# Mutants of a minibinder against a Brachyspira HDIG domain protein

The target is an HDIG domain protein from Brachyspira.

Target sequence: MGKRYKDDEMRKIILENDNKEYPNYITGALLHARVSSIITEKEFSITDKEILNAIESHTVGHRNMTMLEKIIYAADYLEPTRNIPAADKIREKIFTDFDNAFLEVVLESINFVLSKKQYLSDKTIELYNSLVIK

Starting binder sequence: MSFPRKVLSMALQLGLKVNPKMAFAALQFTALKVLIEELLKNPKKAKEYNKRVQKLAKEYKKKGLTEESVEELHEKMAEILDELQ

Computed backbone of the complex, before any changes:
């Protein structure tokens, strides 16, 4: 666990880099995702757009996630210090039934956002819908 | 420290279910995530460690990616990232 930028600091970074202000209801993970991409490009001198896009989208997902993006998304959610029963079951399942376990990770991510009464990103909704329309 | 190692291990194991090339990519992205968070705390140290991690990854890619070489890469990346505290 590390220190995190506060929302105001992240909005300042985005304004300075993109000359853009996000609506006040955009908080937390969406701000972090954009800031992480900005910092990676500027501080680590990484200009590969596939890498920058993967960094920007790994916290909320998107409709057409690659297998690599899904693995990174799932690994971040399932890191072992999460001490909840639902995560334990998903950790067991994800190595034997990745597609169904990944859907459960997305559901738990959505449930967490809703439990905090936070803004639910359209991109996360699109990810979920993409996994269930078959 | 144990957080970076555990996230790297999860990414490695998921990647190896696909193939060693996927595991290599998963390790690189996971290490990058860890270093981005360290950049927020200690920018100079994070940049230094990123150079070490990237150099290591280039060496292993040049040697060839097998299950064994990617597992070795994981342990060496974990050692580097553990130094971040």
């Amino acid at each position: 666990m590390g220190k995190r930028y506060k929302d105001d600091e992240m909005r300042k970074i985005i304004l300075e880099n993109d000359n853009k202000e996000y609506p006040n209801y955009i908080t937390g993970a969406l701000l972090h995702a954009r800031v992480s991409s900005i910092i990676t490009e500027k501080e680590f001198s990484i200009t590969d757009k596939e890498i920058l896009n993967a960094i920007e989208s790994h916290t909320v997902g998107h409709r057409n996630m690659t297998m690599l993006e899904k693995i990174i998304y799932a690994a971040d959610y399932l890191e072992p210090t999460r001490n909840i029963p639902a995560a334990d079951k998903i950790r067991e399942k994800i190595f034997t039934d990745f597609d169904n376990a990944f859907l459960e990770v997305v559901l738990e991510s959505i449930n967490f956002v809703l439990s905090k009464k936070q803004y639910l990103s359209d991109k996360t909704i699109e990810l979920y819908n993409s996994l269930v329309i078959k | 420290m144990s957080f970076p190692r555990k996230v790297l291990s999860m990414a490695l194991q998921l990647g190896l279910k696909v193939n060693p090339k996927m595991a290599f990519a998963a390790l690189q992205f996971t290490a990058l995530k860890v270093l981005i968070e360290e950049l927020l705390k200690n920018p100079k140290k994070a940049k230094e460690y990123n150079k070490r991690v990237q150099k290591l990854a280039k060496e292993y890619k040049k040697k060839g990616l097998t299950e064994e070489s990617v597992e070795e890469l994981h342990e060496k990346m974990a050692e580097i990232l553990d130094e971040l505290q």

All structures and binding outcomes described here are computed, and none is measured.

## Lys6 to Gly

The starting binder is the first template. Its Lys6, in helix 1, rests against target Pro80 and is mutated to Gly. The change is predicted to help binding greatly, and this mutant becomes the template. Gly6 only grazes target Glu79 and Pro80, but binder Met1 now reaches target Pro80 and Thr81, and binder Val7 meets target Ala75. Removing the long side chain probably lets the helix settle against this target loop.

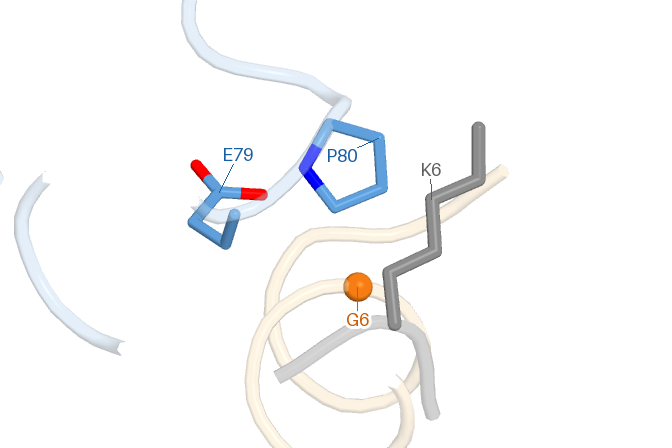
Lys6 to Gly beside target Glu79 and Pro80, with the old side chain gray, the new one orange and target residues blue. Throughout, dashed lines are the polar contacts of just the one model drawn; some don't hold up in repeat predictions, and the text doesn't count them.

## Ser2 to His and Met10 to Ala

Binder Ser2, a loop residue brushing target Thr81, becomes His, while Met10, lying against target Ala75, Leu78, Arg91 and Phe95, becomes Ala. This mutant is predicted to bind far more weakly than the template and is dropped. His2 skims target Met1, Ala10 retains only Ala75, and binder Met1 and Phe3 lose their packing. Lost hydrophobic bulk at position 10 is a likely cause, although neither mutation is tested alone.

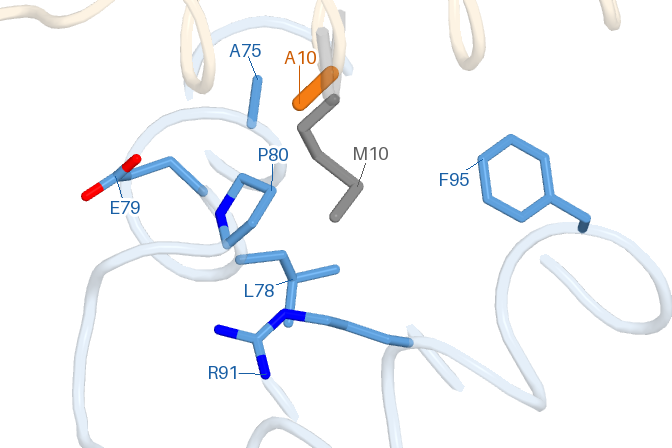
Met10 to Ala, with target Ala75, Leu78, Arg91 and Phe95.

## Phe3 to Arg and Leu39 to His

Binder Phe3, which contacts target Glu79, becomes Arg, and Leu39 in helix 2, which contacts target Ile39, Glu43 and Phe44, becomes His. The computed call is better, and both mutations enter the template. Arg3 forms salt bridges with target Asp76 and Glu79, despite lying near the like charge of target Arg82, and His39 keeps the leucine's partners. Charge pairing may explain the gain, but the two contributions cannot be separated.

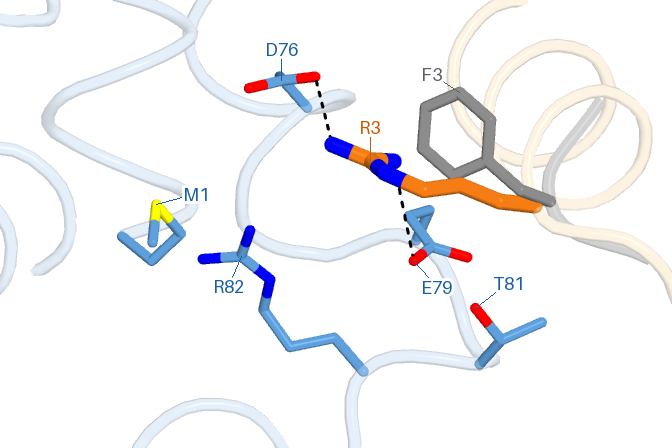
Phe3 to Arg, with target Asp76, Glu79 and Arg82.

## His39 to Tyr

Binder His39, set against target Ile39, Glu43 and Phe44, is replaced by Tyr. Modelled binding holds steady, and the template keeps His. Tyr39 has the same neighbours and adds a hydrogen bond to Glu43, which may do little more than replace a bond to water.

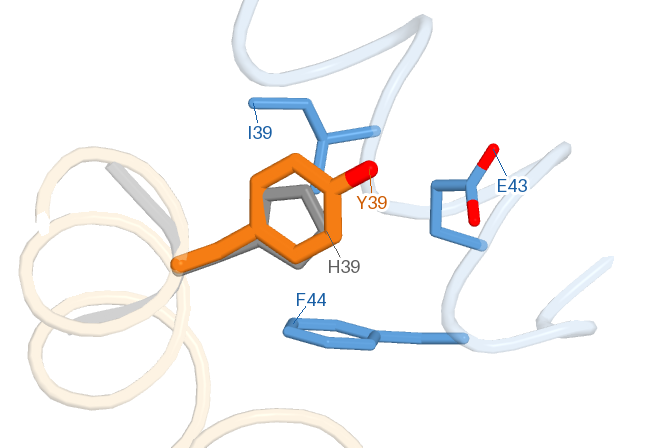
His39 to Tyr, with target Ile39, Glu43 and Phe44.

## Ser2 to Thr

Binder Ser2, in marginal contact with target Thr81, becomes Thr. The change is predicted to be neutral for binding and is not retained. Thr2 touches Thr81 just as lightly, so its extra methyl group apparently finds little to bury against.

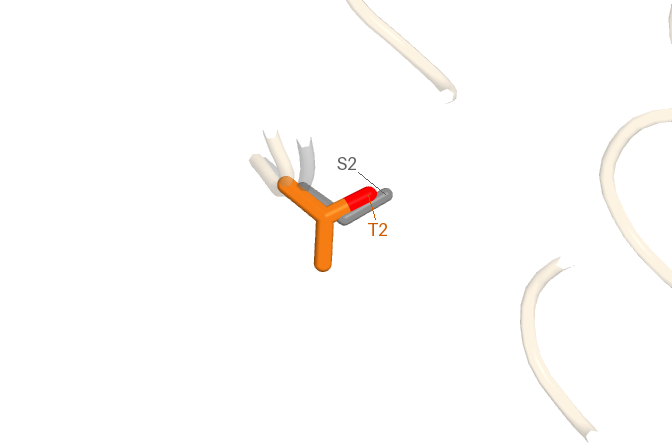
Ser2 to Thr, with no target residue near enough to be drawn.

## Leu40 to Met

Binder Leu40, in helix 2, leans on target Ile39 and is mutated to Met. The mutant is expected to bind about as strongly as the template, which stands. Met40 lies against target Tyr5 and His32 instead, suggesting an exchange of contacts of similar worth.

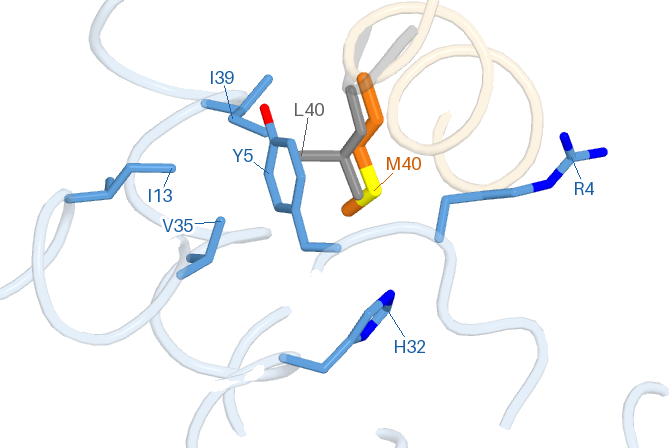
Leu40 to Met, with target Tyr5, His32 and Ile39.

## Phe29 to Thr

Binder Phe29, in helix 2, sits against target Ala54, Ile55 and Ile72 and becomes Thr. The prediction comes out better, and this mutant is the new template. Thr29 contacts target Ile51, Ile55 and Ile72. Binder Gln28 and Gln54 gain target Ile51 and Ile46, respectively, and binder Asn50 hydrogen-bonds to the backbone of target Phe44. A compact, branched side chain plausibly fits among the isoleucines better than a ring, letting other binder residues engage.

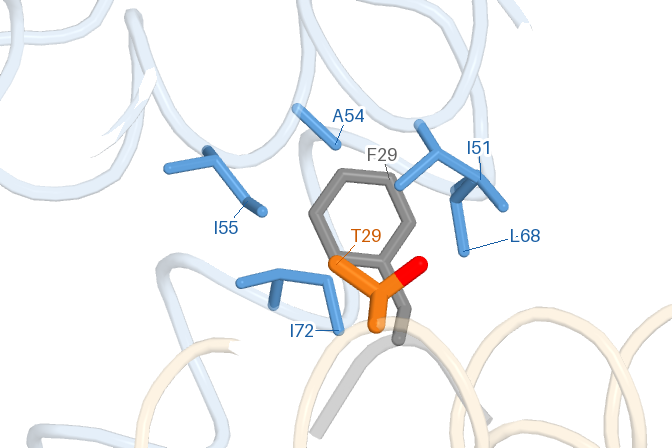
Phe29 to Thr, with target Ile51, Ala54, Ile55 and Ile72.

## Ala26 to Ile

Binder Ala26, in helix 2, lies just within reach of target Leu68, Ile71 and Ile72 and is replaced by Ile. Computed binding drops, so Ala stays. Ile26 presses against Leu68 and Ile71, but binder Met10, Leu14 and Val18 lose target Glu79, Ala75 and Met67, respectively. The added bulk may wedge the neighbouring part of the binder away.

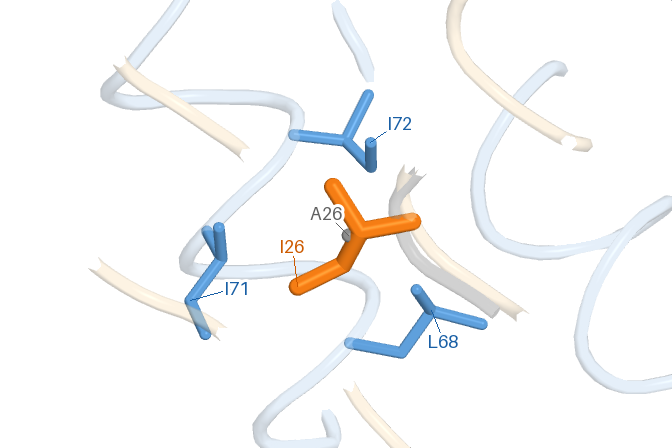
Ala26 to Ile, with target Leu68, Ile71 and Ile72.

## Gly6 to Ala

Binder Gly6, which grazes target Glu79 and Pro80, becomes Ala. The change is modelled as neutral for binding, and the template keeps Gly. Ala6 makes fuller contact with both residues, while binder Met1 loses target Pro80. The site seems to accommodate a methyl group more readily than the original lysine.

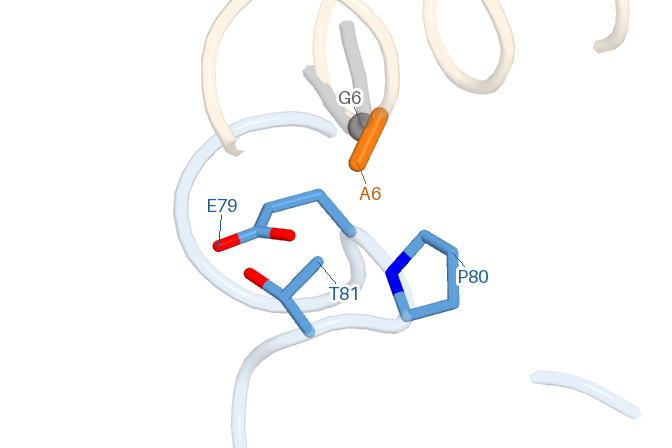
Gly6 to Ala, with target Glu79, Pro80 and Thr81.

## Leu40 to Trp

Binder Leu40, which in the current template contacts target Arg4 and Tyr5, becomes Trp. This mutant is predicted to bind about as well as the template and is set aside. The ring reaches a different patch, comprising target Lys6, Glu9, Met10, Ile13 and Val35. The contacts do not explain why this broader coverage brings no benefit.

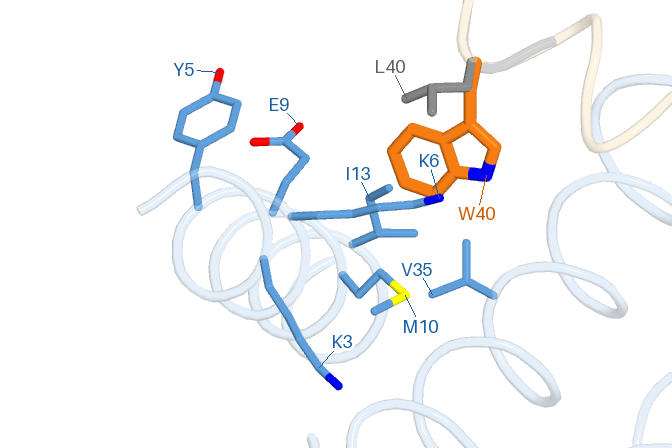
Leu40 to Trp, with target Lys6, Glu9, Met10, Ile13 and Val35.

## Ala11 to Met and Lys33 to Ile

Binder Ala11 in helix 1, lightly touching target Ile71 and Ala75, becomes Met. Binder Lys33 in helix 2, which contacts target His58 and Ile72 and forms a salt bridge with Asp76, becomes Ile. The modelled verdict is worse, and neither is kept. Met11 meets target Ile71, Ile72 and Ala75, while binder Leu14 loses Ala75. Ile33 contacts target Ile55 and His58 but cannot pair with Asp76. The missing salt bridge, crowding by Met11, or both could be responsible.

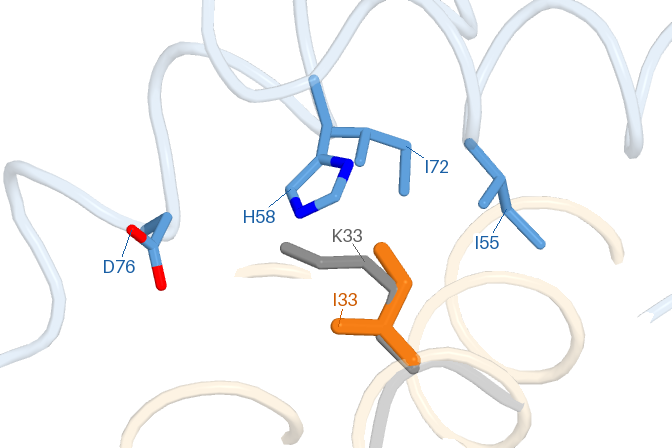
Lys33 to Ile, with target Ile55, His58, Ile72 and Asp76.

## Thr29 to His and Glu37 to Pro

Binder Thr29, among target Ile51, Ile55 and Ile72, becomes His, and Glu37, which skims target Lys3 and His32, becomes Pro. Predicted binding falls, and the template is unchanged. His29 trades target Ile55 for Leu68, Pro37 makes no lasting contact, and binder Val18, Gln28 and Leu32 lose some packing. A polar ring may fit this hydrophobic patch poorly, and proline may distort helix 2; the effects are not separated.

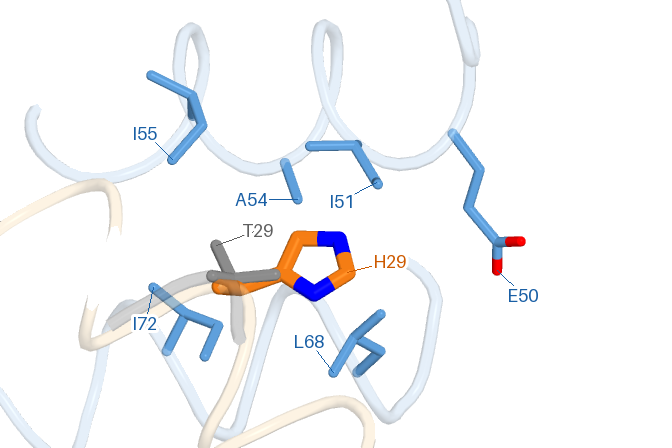
Thr29 to His, with target Ile51, Ile55, Leu68 and Ile72.

## Met10 to Ile

Binder Met10, now touching target Ala75, Leu78, Glu79, Arg91 and Phe95, is mutated to Ile. The change is computed to be neutral for binding, and Met remains. Ile10 keeps Ala75, Leu78 and Arg91, while binder Leu14 exchanges target Ala75 for Phe98. Isoleucine probably supplies enough of the hydrophobic bulk that alanine lacks.

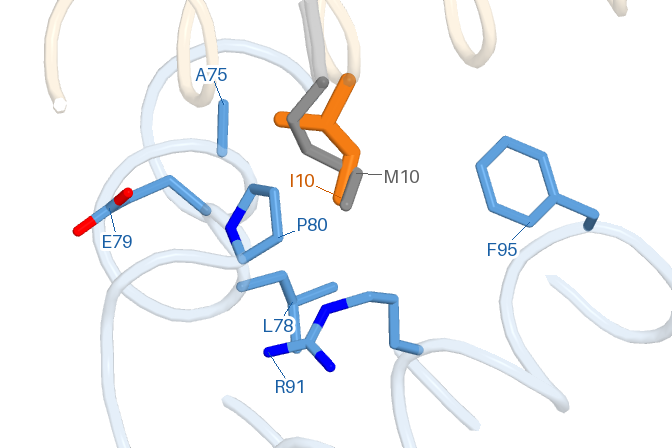
Met10 to Ile, with target Ala75, Leu78, Arg91 and Phe95.

## Asn50 to Trp

Binder Asn50, in helix 3, lies against target Phe44 and hydrogen-bonds to its backbone; it is replaced by Trp. The mutant is expected to bind more weakly than the template and is dropped. Trp50 contacts target Phe44 and Ile46 without that hydrogen bond. Binder Ala46 loses Phe44, and binder Gln28 and Thr29 lose target Ile51. The large ring likely displaces its neighbours as well as removing a polar anchor.

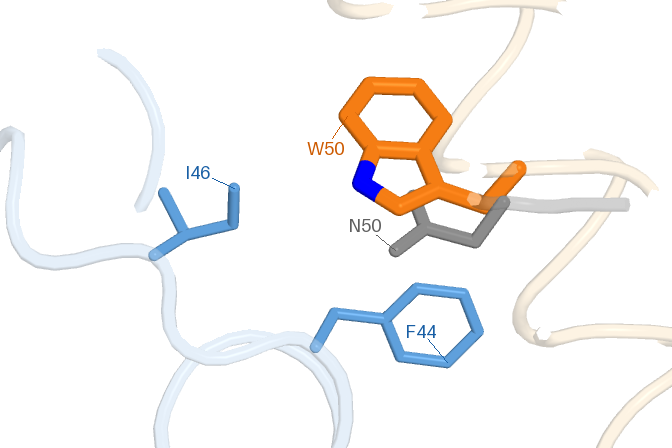
Asn50 to Trp, with target Phe44 and Ile46.

## Leu32 to Val

Binder Leu32, in helix 2, nestles against target Thr40, Phe44 and Ile46 and becomes Val. The prediction shows essentially no difference, so Leu stays. Val32 keeps these partners and adds target Ile55, while binder Thr29 loses target Ile51. Either aliphatic side chain appears adequate for this largely nonpolar patch.

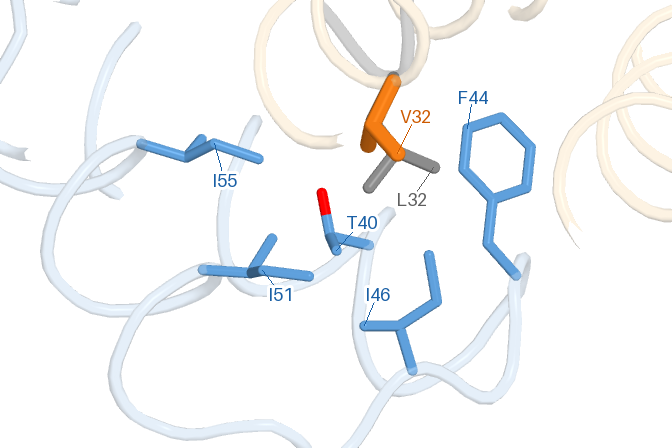
Leu32 to Val, with target Thr40, Phe44, Ile46 and Ile55.

## Glu37 to Met

Binder Glu37, in glancing contact with target Lys3 and His32, becomes Met. Modelled binding stays level, and the template keeps Glu. Met37 merely brushes His32, suggesting that this side chain is too peripheral for its charge to matter much.

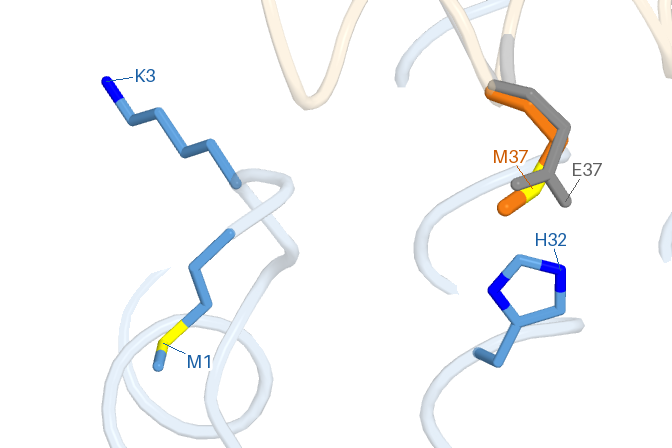
Glu37 to Met, with target Met1, Lys3 and His32.

## Lys6 to Gly, Phe3 to Arg, Leu39 to His and Phe29 to Thr combined

The best design overall is the last template, which carries these four mutations. It is predicted to bind far better than the starting binder, and its interface is modelled with confidence.

Final binder sequence: MSRPRGVLSMALQLGLKVNPKMAFAALQTTALKVLIEEHLKNPKKAKEYNKRVQKLAKEYKKKGLTEESVEELHEKMAEILDELQ

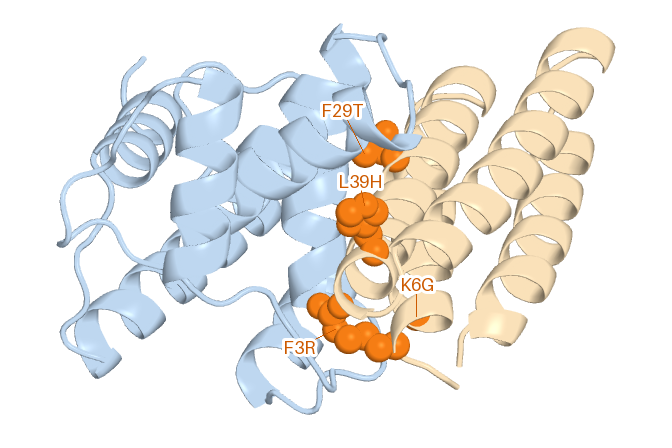
The final complex, with the target pale blue, the binder pale orange and side chains that differ from the start as orange spheres.

The predictions favor a broad hydrophobic interface supported by charge pairs. Binder Met10, Leu14, Val18 and Met22 cover target Met67, Leu68, Ile71, Ala75, Leu78 and Phe95, while binder Leu32, Leu35, Ile36 and His39 cover the surface around target Ile39 and Phe44. Position 10 suits a sizeable nonpolar residue, Met or Ile, and position 32 accepts Leu or Val. Basic residues at binder positions 3, 33 and 47 pair with the target's acidic Asp76, Glu79 and Glu43, although no mutant isolates their contribution.

Elsewhere on the binder, the predictions favor compact side chains: Gly or Ala at 6, Ala at 26, Thr at 29 and a hydrogen-bonding Asn at 50. They argue against bulk at these positions, even where it adds local contacts, and more tentatively against Ala at 10, loss of the charge at 33, or proline within helix 2. The single mutations at positions 2, 37, 39 and 40 leave predicted binding about the same.